Changes to a minibinder against 5-formyltetrahydrofolate cyclo-ligase

The target was 5-formyltetrahydrofolate cyclo-ligase, an enzyme of folate metabolism, from Alphaproteobacteria. The site combined one face of the helix at the start of the chain with neighboring loops, offering a nonpolar patch bordered by charged side chains.

Target sequence: MKSAARQLARERRDGTDSGLGLRAAERLRAEIGAPNGHPIAAYLPIGSEIDPLPALRGWPVCLPVVEGRGQPLRFRLWEEGAPLAPGPFGTRHPERGVWVQPRYLVVPLLAFDRRCMRLGYGGGFYDRTLAMLRALHPVRAIGFAFAVQEVPVVPVEDTDAPLDAVVTEHETFRRR

Starting binder, a 63-residue miniprotein: MSKKRSAREREVIREIEDWLREKGFPEEAEEFLALVDRSPPGMSAEALLVLALKLVDRAERRR

In silico complex, binder last:
């Protein structure tokens, strides 16, 4: 059942016009506001994922590094164009760079609901990561998605770490 | 154990129905409710979501 929900969500995202990402990028930049030199955790889009990097130009960016199953993600500073190494699950990550603990994260997802719960890829990496980072300092975790990825309810068992907001090309949803 | 739907399950069903109507799928909302009415209690939120998404997907393909 869980894989069926993920499969349907992926198919809906795969059908989206990727040109919508630039409109969403303006909203994402506005929702982040003024990071004041704090690095922003982004991601390198895989498949049909919406690309967050155009929204973050001119700000310090860090990228996730998968260190193993059951582990939170770690983040390395990265400048666009700097060398990347292959990682698990088809990911790529910076070969070098300072390790950071981001206070702003742009979070990929398959689906989200109006409560800013997200349906992830099943590995639980962002759930563990947000739990860890939120224990260290305040965090702004912003989901970035196409509007078509909205669902009426995300199944609870996969969504222990809520997002603070979700940004699409149509609107911004904010968790109370 | 009672065979009645829990408050949690009924809340999820209502949220899905309301969402379908809000998004412009009123016929799919009616069909969703009919399918749920014919199903035994104890459907998970994921099963209910999958049912609704299949109906939406079908409706969008007809366009």
């Amino acid at each position: 059942m869980k894989s069926a929900a993920r499969q349907l969500a992926r198919e809906r995202r795969d059908g989206t016009d990727s040109g919508l990402g630039l409109r969403a990028a303006e909203r994402l930049r506005a929702e982040i506001g003024a990071p004041n030199g704090h690095p922003i955790a982004a991601y390198l889009p895989i498949g049909s994922e919406i690309d967050p990097l155009p929204a973050l130009r001119g700000w310090p960016v860090c990228l996730p590094v998968v260190e193993g199953r059951g582990q939170p993600l770690r983040f390395r500073l990265w400048e666009e164009g700097a060398p990347l190494a292959p990682g698990p699950f088809g990911t790529r990550h910076p070969e070098r760079g300072v390790w950071v603990q981001p206070r702003y994260l742009v979070v990929p997802l398959l689906a989200f609901d109006r409560r800013c719960m997200r349906l992830g890829y099943g590995g639980g990496f962002y759930d563990r990561t947000l739990a860890m980072l939120r224990a260290l300092h305040p965090v702004r975790a912003i989901g970035f998605a196409f509007a078509v990825q909205e669902v009426p309810v995300v199944p609870v068992e996969d969504t222990d770490a809520p997002l603070d907001a979700v940004v699409t090309e149509h609107e911004t949803f904010r968790r109370r | 154990m009672s065979k009645k739907r829990s408050a949690r399950e009924r809340e999820v069903i209502r949220e899905i129905e309301d969402w379908l109507r809000e998004k412009g799928f009123p016929e799919e909302a009616e069909e969703f409710l009919a399918l749920v009415d014919r199903s035994p209690p104890g459907m998970s939120a994921e099963a209910l979501l999958v049912l609704a998404l299949k109906l939406v997907d079908r409706a969008e393909r007809r366009r």

On the target, Ala4, Ala5 and Leu8 formed the nonpolar face of the helix, with Glu11 and Arg12 farther along it. The loops supplied Val151, Pro152, Val153 and Pro155, along with the charged Glu150, Arg114 and Arg115. The binder's first helix lay against the loops, while its third reached both the loops and the target helix.

All structures and effects on binding described here were computed, and none was tested by experiment. Each design was made from the running best and compared with it.

Design 1. Glu15Ala/Glu46Asp was predicted to destabilize the complex. In the starting binder, Glu15 on the first helix formed a salt bridge with target Arg115. Glu46 on the third helix rested against target Met1, Lys2, Ala5 and Pro155 and hydrogen-bonded to the backbone of Lys2. Alanine removed the charge and most of one side chain, while aspartate kept the other's charge but shortened its reach. The variant could not be placed reliably on the target, and either change could have been responsible.

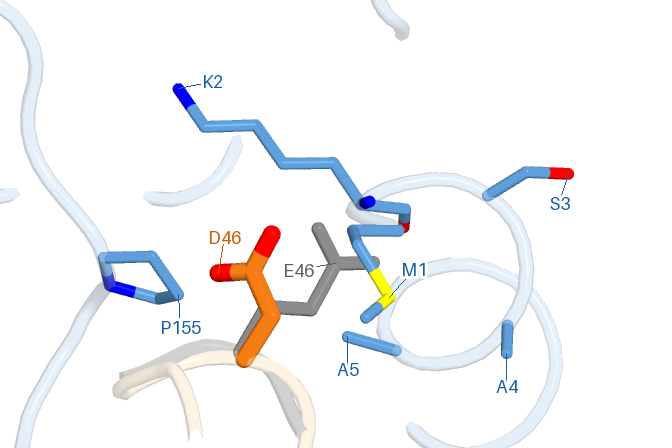
Glu46Asp near target Met1, Lys2, Ala5 and Pro155, with the old side chain in gray, the new one in orange and target residues in blue. Only one of the repeated predictions is pictured each time, with dashes for its possible hydrogen bonds; the text goes by what most predictions agree on, which may be fewer bonds.

Design 2. Glu22Asn/Glu46Gln ranked far lower than the running best. Binder Glu22, on the first helix, had paired with target Arg114, and Glu46 had sat by the start of the target chain. Both replacements were neutral amides, able to make hydrogen bonds but not salt bridges. Glutamine is nearly the size of glutamate, so charge may have mattered at position 46, but the model gave no dependable binding arrangement and the two changes could not be separated.

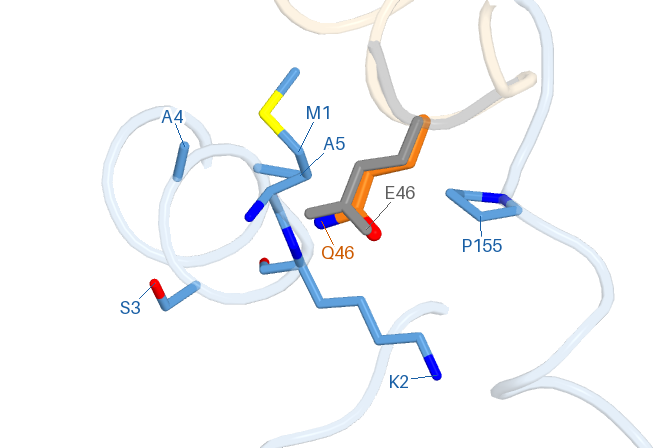
Glu46Gln, overlaid on the earlier design's pose, near target Met1, Lys2, Ala5 and Pro155.

Design 3. With Val12Ile/Val50Ile, the binder was less likely to bind, by the model. Its Val12, on the first helix, had only grazed target Val153, whereas Val50, on the third, had fitted against target Ala4, Ala5 and Leu8. Each change added a single carbon. Alanines let a partner helix come close, so extra bulk at position 50 may have been hard to accommodate. That remained an inference, since the new position was uncertain and Ile12 could also have contributed.

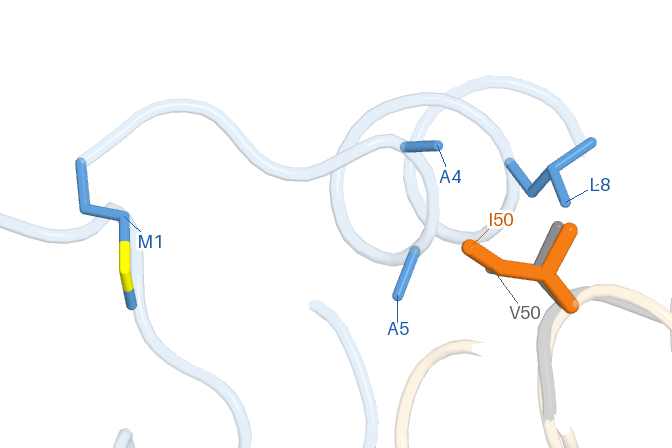
Val50Ile facing target Ala4, Ala5 and Leu8.

Design 4. Glu15Tyr/Glu22Lys caused a large decrease in predicted affinity. These two binder glutamates had formed salt bridges with target Arg115 and Arg114, respectively. Tyrosine put a bulky ring at the first position, and lysine brought a positive charge to the second, facing an arginine. Crowding and repulsion were both plausible causes, although no trustworthy complex emerged to distinguish them.

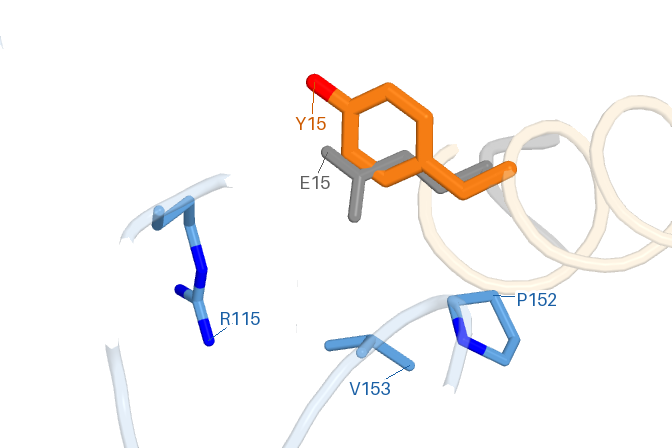
Glu15Tyr beside target Arg115, Pro152 and Val153.

Design 5. Trp19Val was predicted to be very harmful. Trp19, on the binder's first helix, had hydrogen-bonded to target Glu150 and lain across Val151 and Pro152. Tryptophan suits such a spot because its broad ring covers nonpolar surface while its NH serves a neighboring acceptor. Valine offers neither the area nor the donor, and the model no longer settled on a way to dock the binder. As a lone change, this pointed to Trp19 as an anchor.

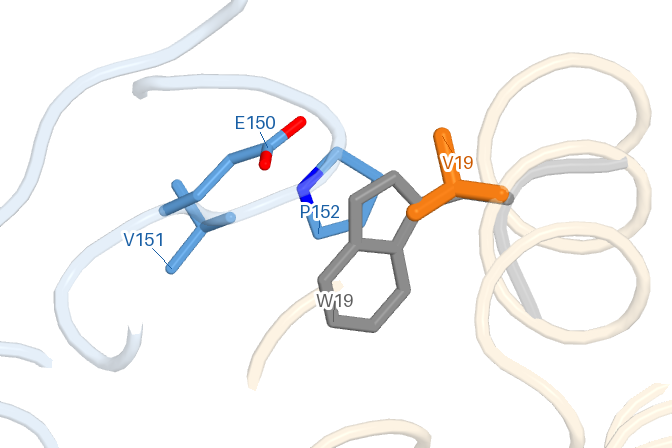
Trp19Val, overlaid on the earlier design's pose, with target Glu150, Val151 and Pro152.

Design 6. Lys54Glu was predicted to destabilize the complex severely. Lys54, on the binder's third helix, had leaned on target Leu8, presumably through the hydrocarbon part of its side chain. Glutamate has less of that nonpolar length and the opposite charge, which may have been unwelcome near target Glu11 and binder Asp57. The variant's placement was unreliable, and the one original contact did not fully explain so large a loss.

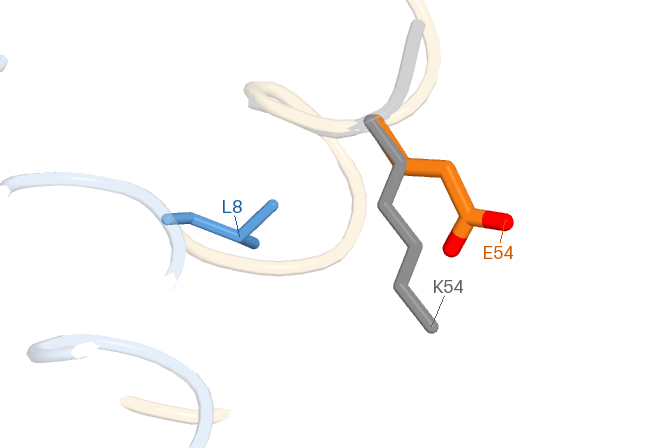
Lys54Glu, overlaid on the earlier design's pose, next to target Leu8.

Design 7. Glu22Asp/Ala45Glu was predicted to be harmless, ranking about level with the running best without replacing it. The shorter Asp22 lost the salt bridge to target Arg114, while Glu45, on the third helix, touched target Pro155 as alanine had. Elsewhere, binder Glu15 lost its bridge to target Arg115, and binder Arg8 came near that same positive residue. The tolerance suggested that neither bridge was essential, and that their loss alone was unlikely to explain the earlier setbacks.

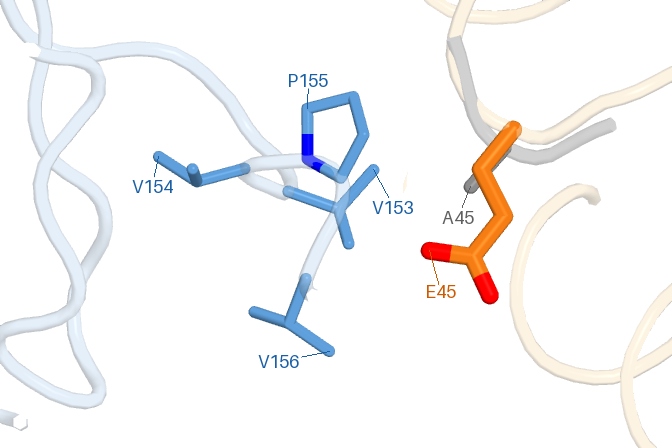
Ala45Glu beside the target loop from Val153 to Val156, including Pro155.

Design 8. Leu35Ile/Asp57Asn ranked higher and became the running best. Position 35, on the binder's second helix, had no lasting contact with the target before or after. Asp57, on the third helix, had placed a negative charge close to target Glu11. Asparagine removed that repulsion and formed hydrogen bonds with target Glu11, Arg12 and the backbone of Leu8. An amide can both donate and accept, which suited this mixed neighborhood. Asn57 was the likelier source of the gain, though an effect of Ile35 on the binder's fold could not be excluded.

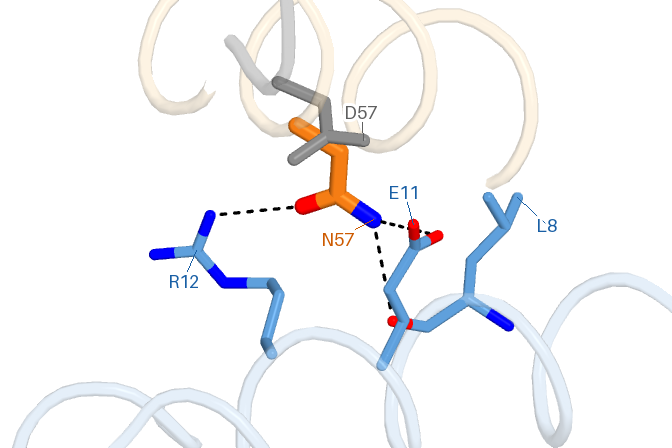
Asp57Asn among target Leu8, Glu11 and Arg12.

Design 9. Predicted affinity increased with Ala52Met/Glu60Asp, and both changes were carried forward. Ala52, on the third helix, had made no consistent contact, but the longer, flexible methionine reached target Pro152. Asp60, in the binder's tail, kept the salt bridge that glutamate had made with target Arg12. The surrounding packing shifted: binder Val56 met target Arg12, while binder Leu49 left target Pro152 and binder Leu53 left target Val151. The benefit may have come from the methionine, the shorter acid or the rearrangement as a whole.

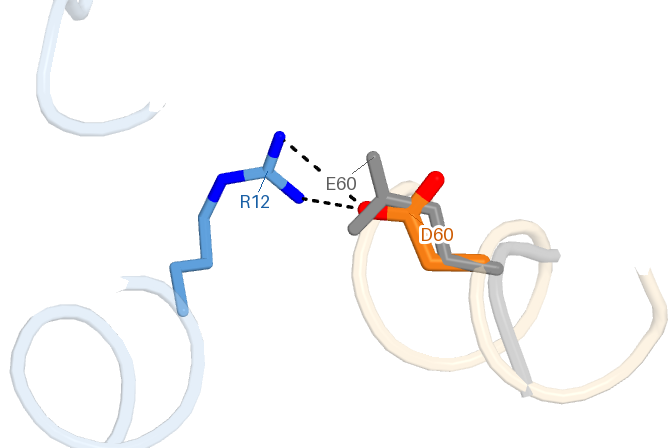
Glu60Asp next to target Arg12.

Design 10. Trp19Phe/Leu49Ala made the binder much less likely to bind, by the model. Trp19 had covered target Glu150, Val151 and Pro152, and Leu49, on the third helix, had packed against target Val151 and Pro155. Phenylalanine kept an aromatic ring but could not donate the hydrogen bond to Glu150, and alanine lacked leucine's reach. Together they probably stripped too much cover from the same loop, although no well-defined complex was obtained to apportion the loss.

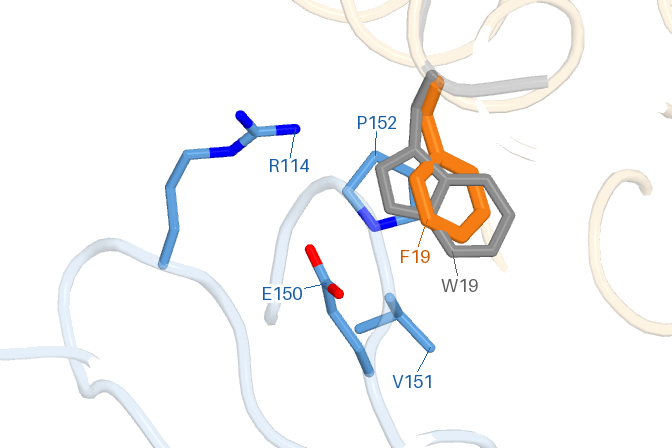
Trp19Phe, overlaid on the earlier design's pose, near target Arg114, Glu150, Val151 and Pro152.

Design 11. Glu15Thr was predicted to be helpful and joined the running best. The binder gave up its salt bridge with target Arg115, and the threonine packed against target Pro152 instead. An exposed salt bridge often contributes little because water competes for both partners, so a compact side chain fitting the proline may have been worth more. Alanine and tyrosine had fared poorly here, but each had come with a second change, leaving the size preference tentative.

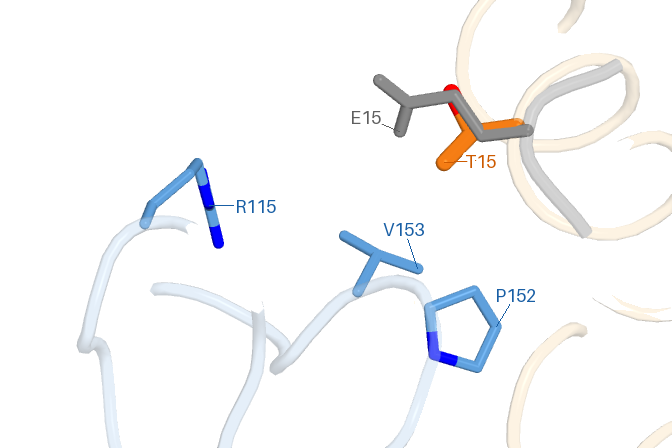
Glu15Thr near target Arg115, Pro152 and Val153.

Design 12. Trp19His/Val50Trp ranked far below the running best. Histidine could in principle still hydrogen-bond to target Glu150, but its smaller, more polar ring would cover less of target Val151 and Pro152. At binder position 50, the largest side chain replaced a valine that had sat close against target Ala4, Ala5 and Leu8. Lost packing at one position and crowding at the other both fitted the earlier results, but the binder's placement was too uncertain to confirm either.

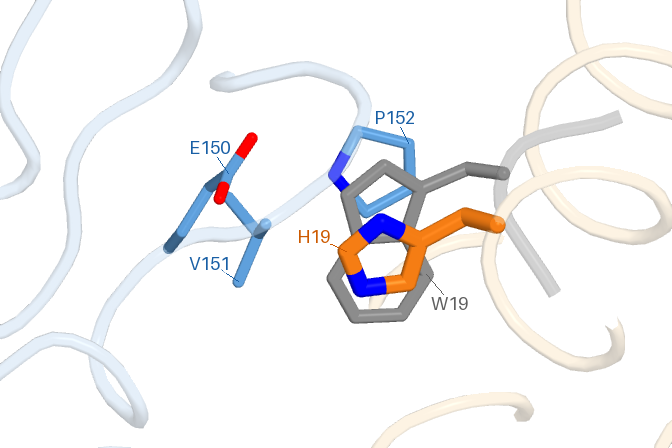
Trp19His facing target Glu150, Val151 and Pro152.

Design 13. Lys23Ile/Asn57Ala was predicted to destabilize the complex strongly. Lys23, on the binder's first helix, had formed a salt bridge with target Glu150 despite lying near the positive Arg114. In the running best, Asn57 had hydrogen-bonded to target Arg12 and the Leu8 backbone and also rested against Arg12. Neither nonpolar replacement could make those polar bonds, so any relief from repulsion was apparently outweighed. No convincing docked arrangement remained, and the share of each change was unknown.

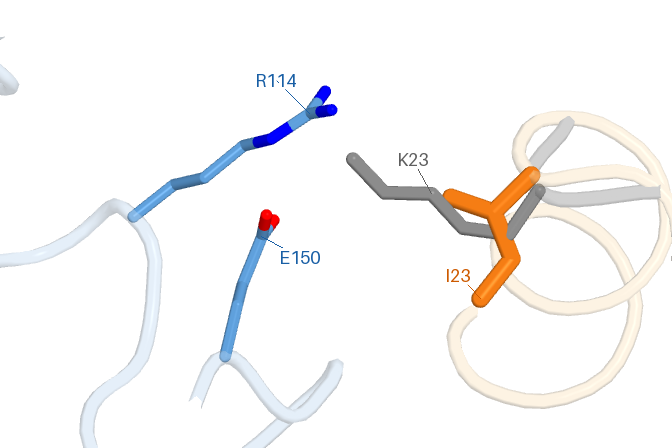
Lys23Ile, overlaid on the earlier design's pose, near target Arg114 and Glu150.

Design 14. Val12Thr left predicted affinity essentially unchanged and was not kept. Both valine and threonine at this binder position only brushed target Val153. The two have nearly the same shape, and exchanging a methyl for a hydroxyl probably mattered little at so marginal a contact.

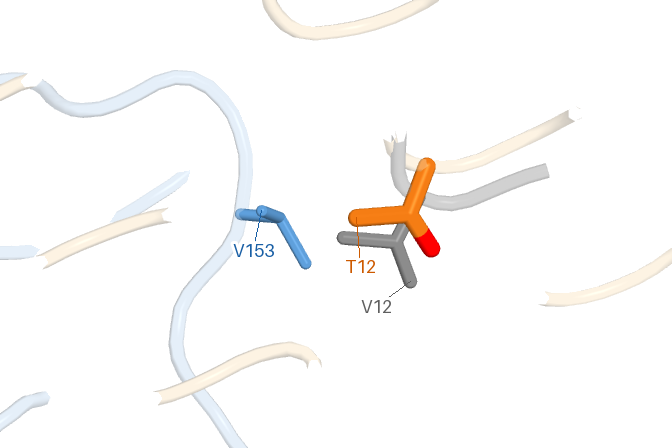
Val12Thr beside target Val153.

Design 15. Lys54Trp was predicted to be highly harmful. Binder Lys54 had packed against target Leu8, whereas the tryptophan hardly reached it despite its greater nonpolar area. The rigid ring apparently could not lie where the flexible chain had. Glutamate had also been poorly tolerated here, so lysine's slender shape, its positive charge or both seemed to matter.

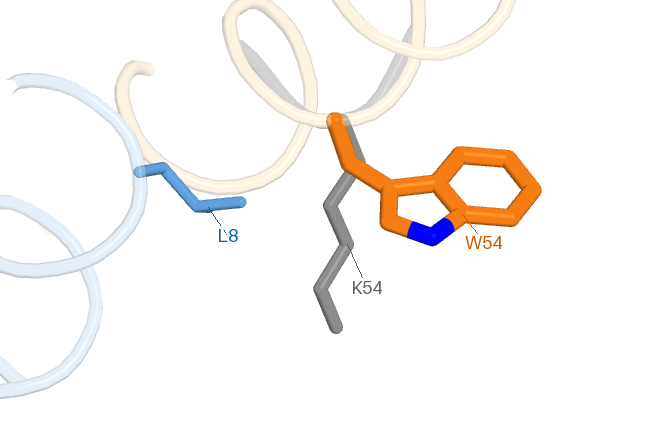
Lys54Trp next to target Leu8.

Design 16. Leu49Ala/Val50Thr brought a steep decrease in predicted affinity. Binder Leu49 had packed against target Val151 and Pro155, but alanine only skimmed Val153. Thr50 kept just faint contact with target Ala4, Ala5 and Leu8, where valine had fitted closely. Binder Glu46 gained a hydrogen bond to the backbone of target Met1, and binder Met52 reached target Val151, without making up the difference. The third helix had probably lost its hold on both halves of the nonpolar patch, though neither change was tested alone.

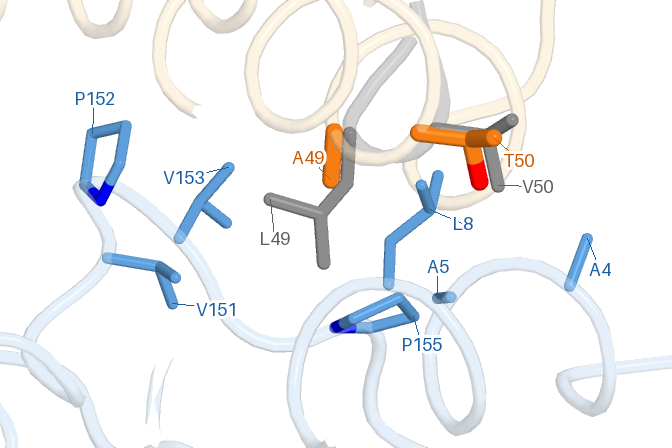
Leu49Ala/Val50Thr with target Ala4, Ala5, Leu8, Val151, Val153 and Pro155.

The overall best was design 11, carrying Glu15Thr/Leu35Ile/Ala52Met/Asp57Asn/Glu60Asp. It ranked far higher than the starting binder, and its interface was modeled with confidence.

Final sequence: MSKKRSAREREVIRTIEDWLREKGFPEEAEEFLAIVDRSPPGMSAEALLVLMLKLVNRADRRR

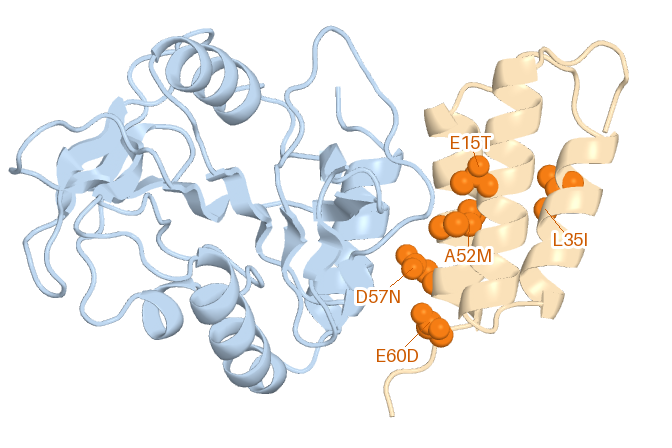
The final complex, with the target in pale blue, the binder in pale orange and the side chains that differ from the start as orange spheres.

The predictions favored a binder that covered the target's Val151 to Pro155 loop and the nonpolar face of its first helix together. On the loop, Trp19 was the clearest anchor, combining a broad ring with a hydrogen bond to target Glu150. Binder Thr15, Ile16 and Met52 gathered around target Pro152, while Leu49 and Glu46 met target Pro155. Against the target helix, the favored binder residues were a compact, nonpolar Val50 at the alanines, with Leu53 and the long, flexible Lys54 on target Leu8.

At the polar edges, the predictions favored a neutral amide at binder position 57 near target Glu11 and Arg12, an acid at 60 for target Arg12, and lysine at 23 for target Glu150. Salt bridges to target Arg114 and Arg115 appeared dispensable, and binder positions 12 and 45 allowed some variation. Single changes argued against valine at 19 and against glutamate or tryptophan at 54. Paired changes, less conclusively, argued against smaller rings at 19, replacing Glu46, shrinking Leu49, making Val50 larger or polar, and placing like charges opposite target Glu11 or, at position 22, target Arg114.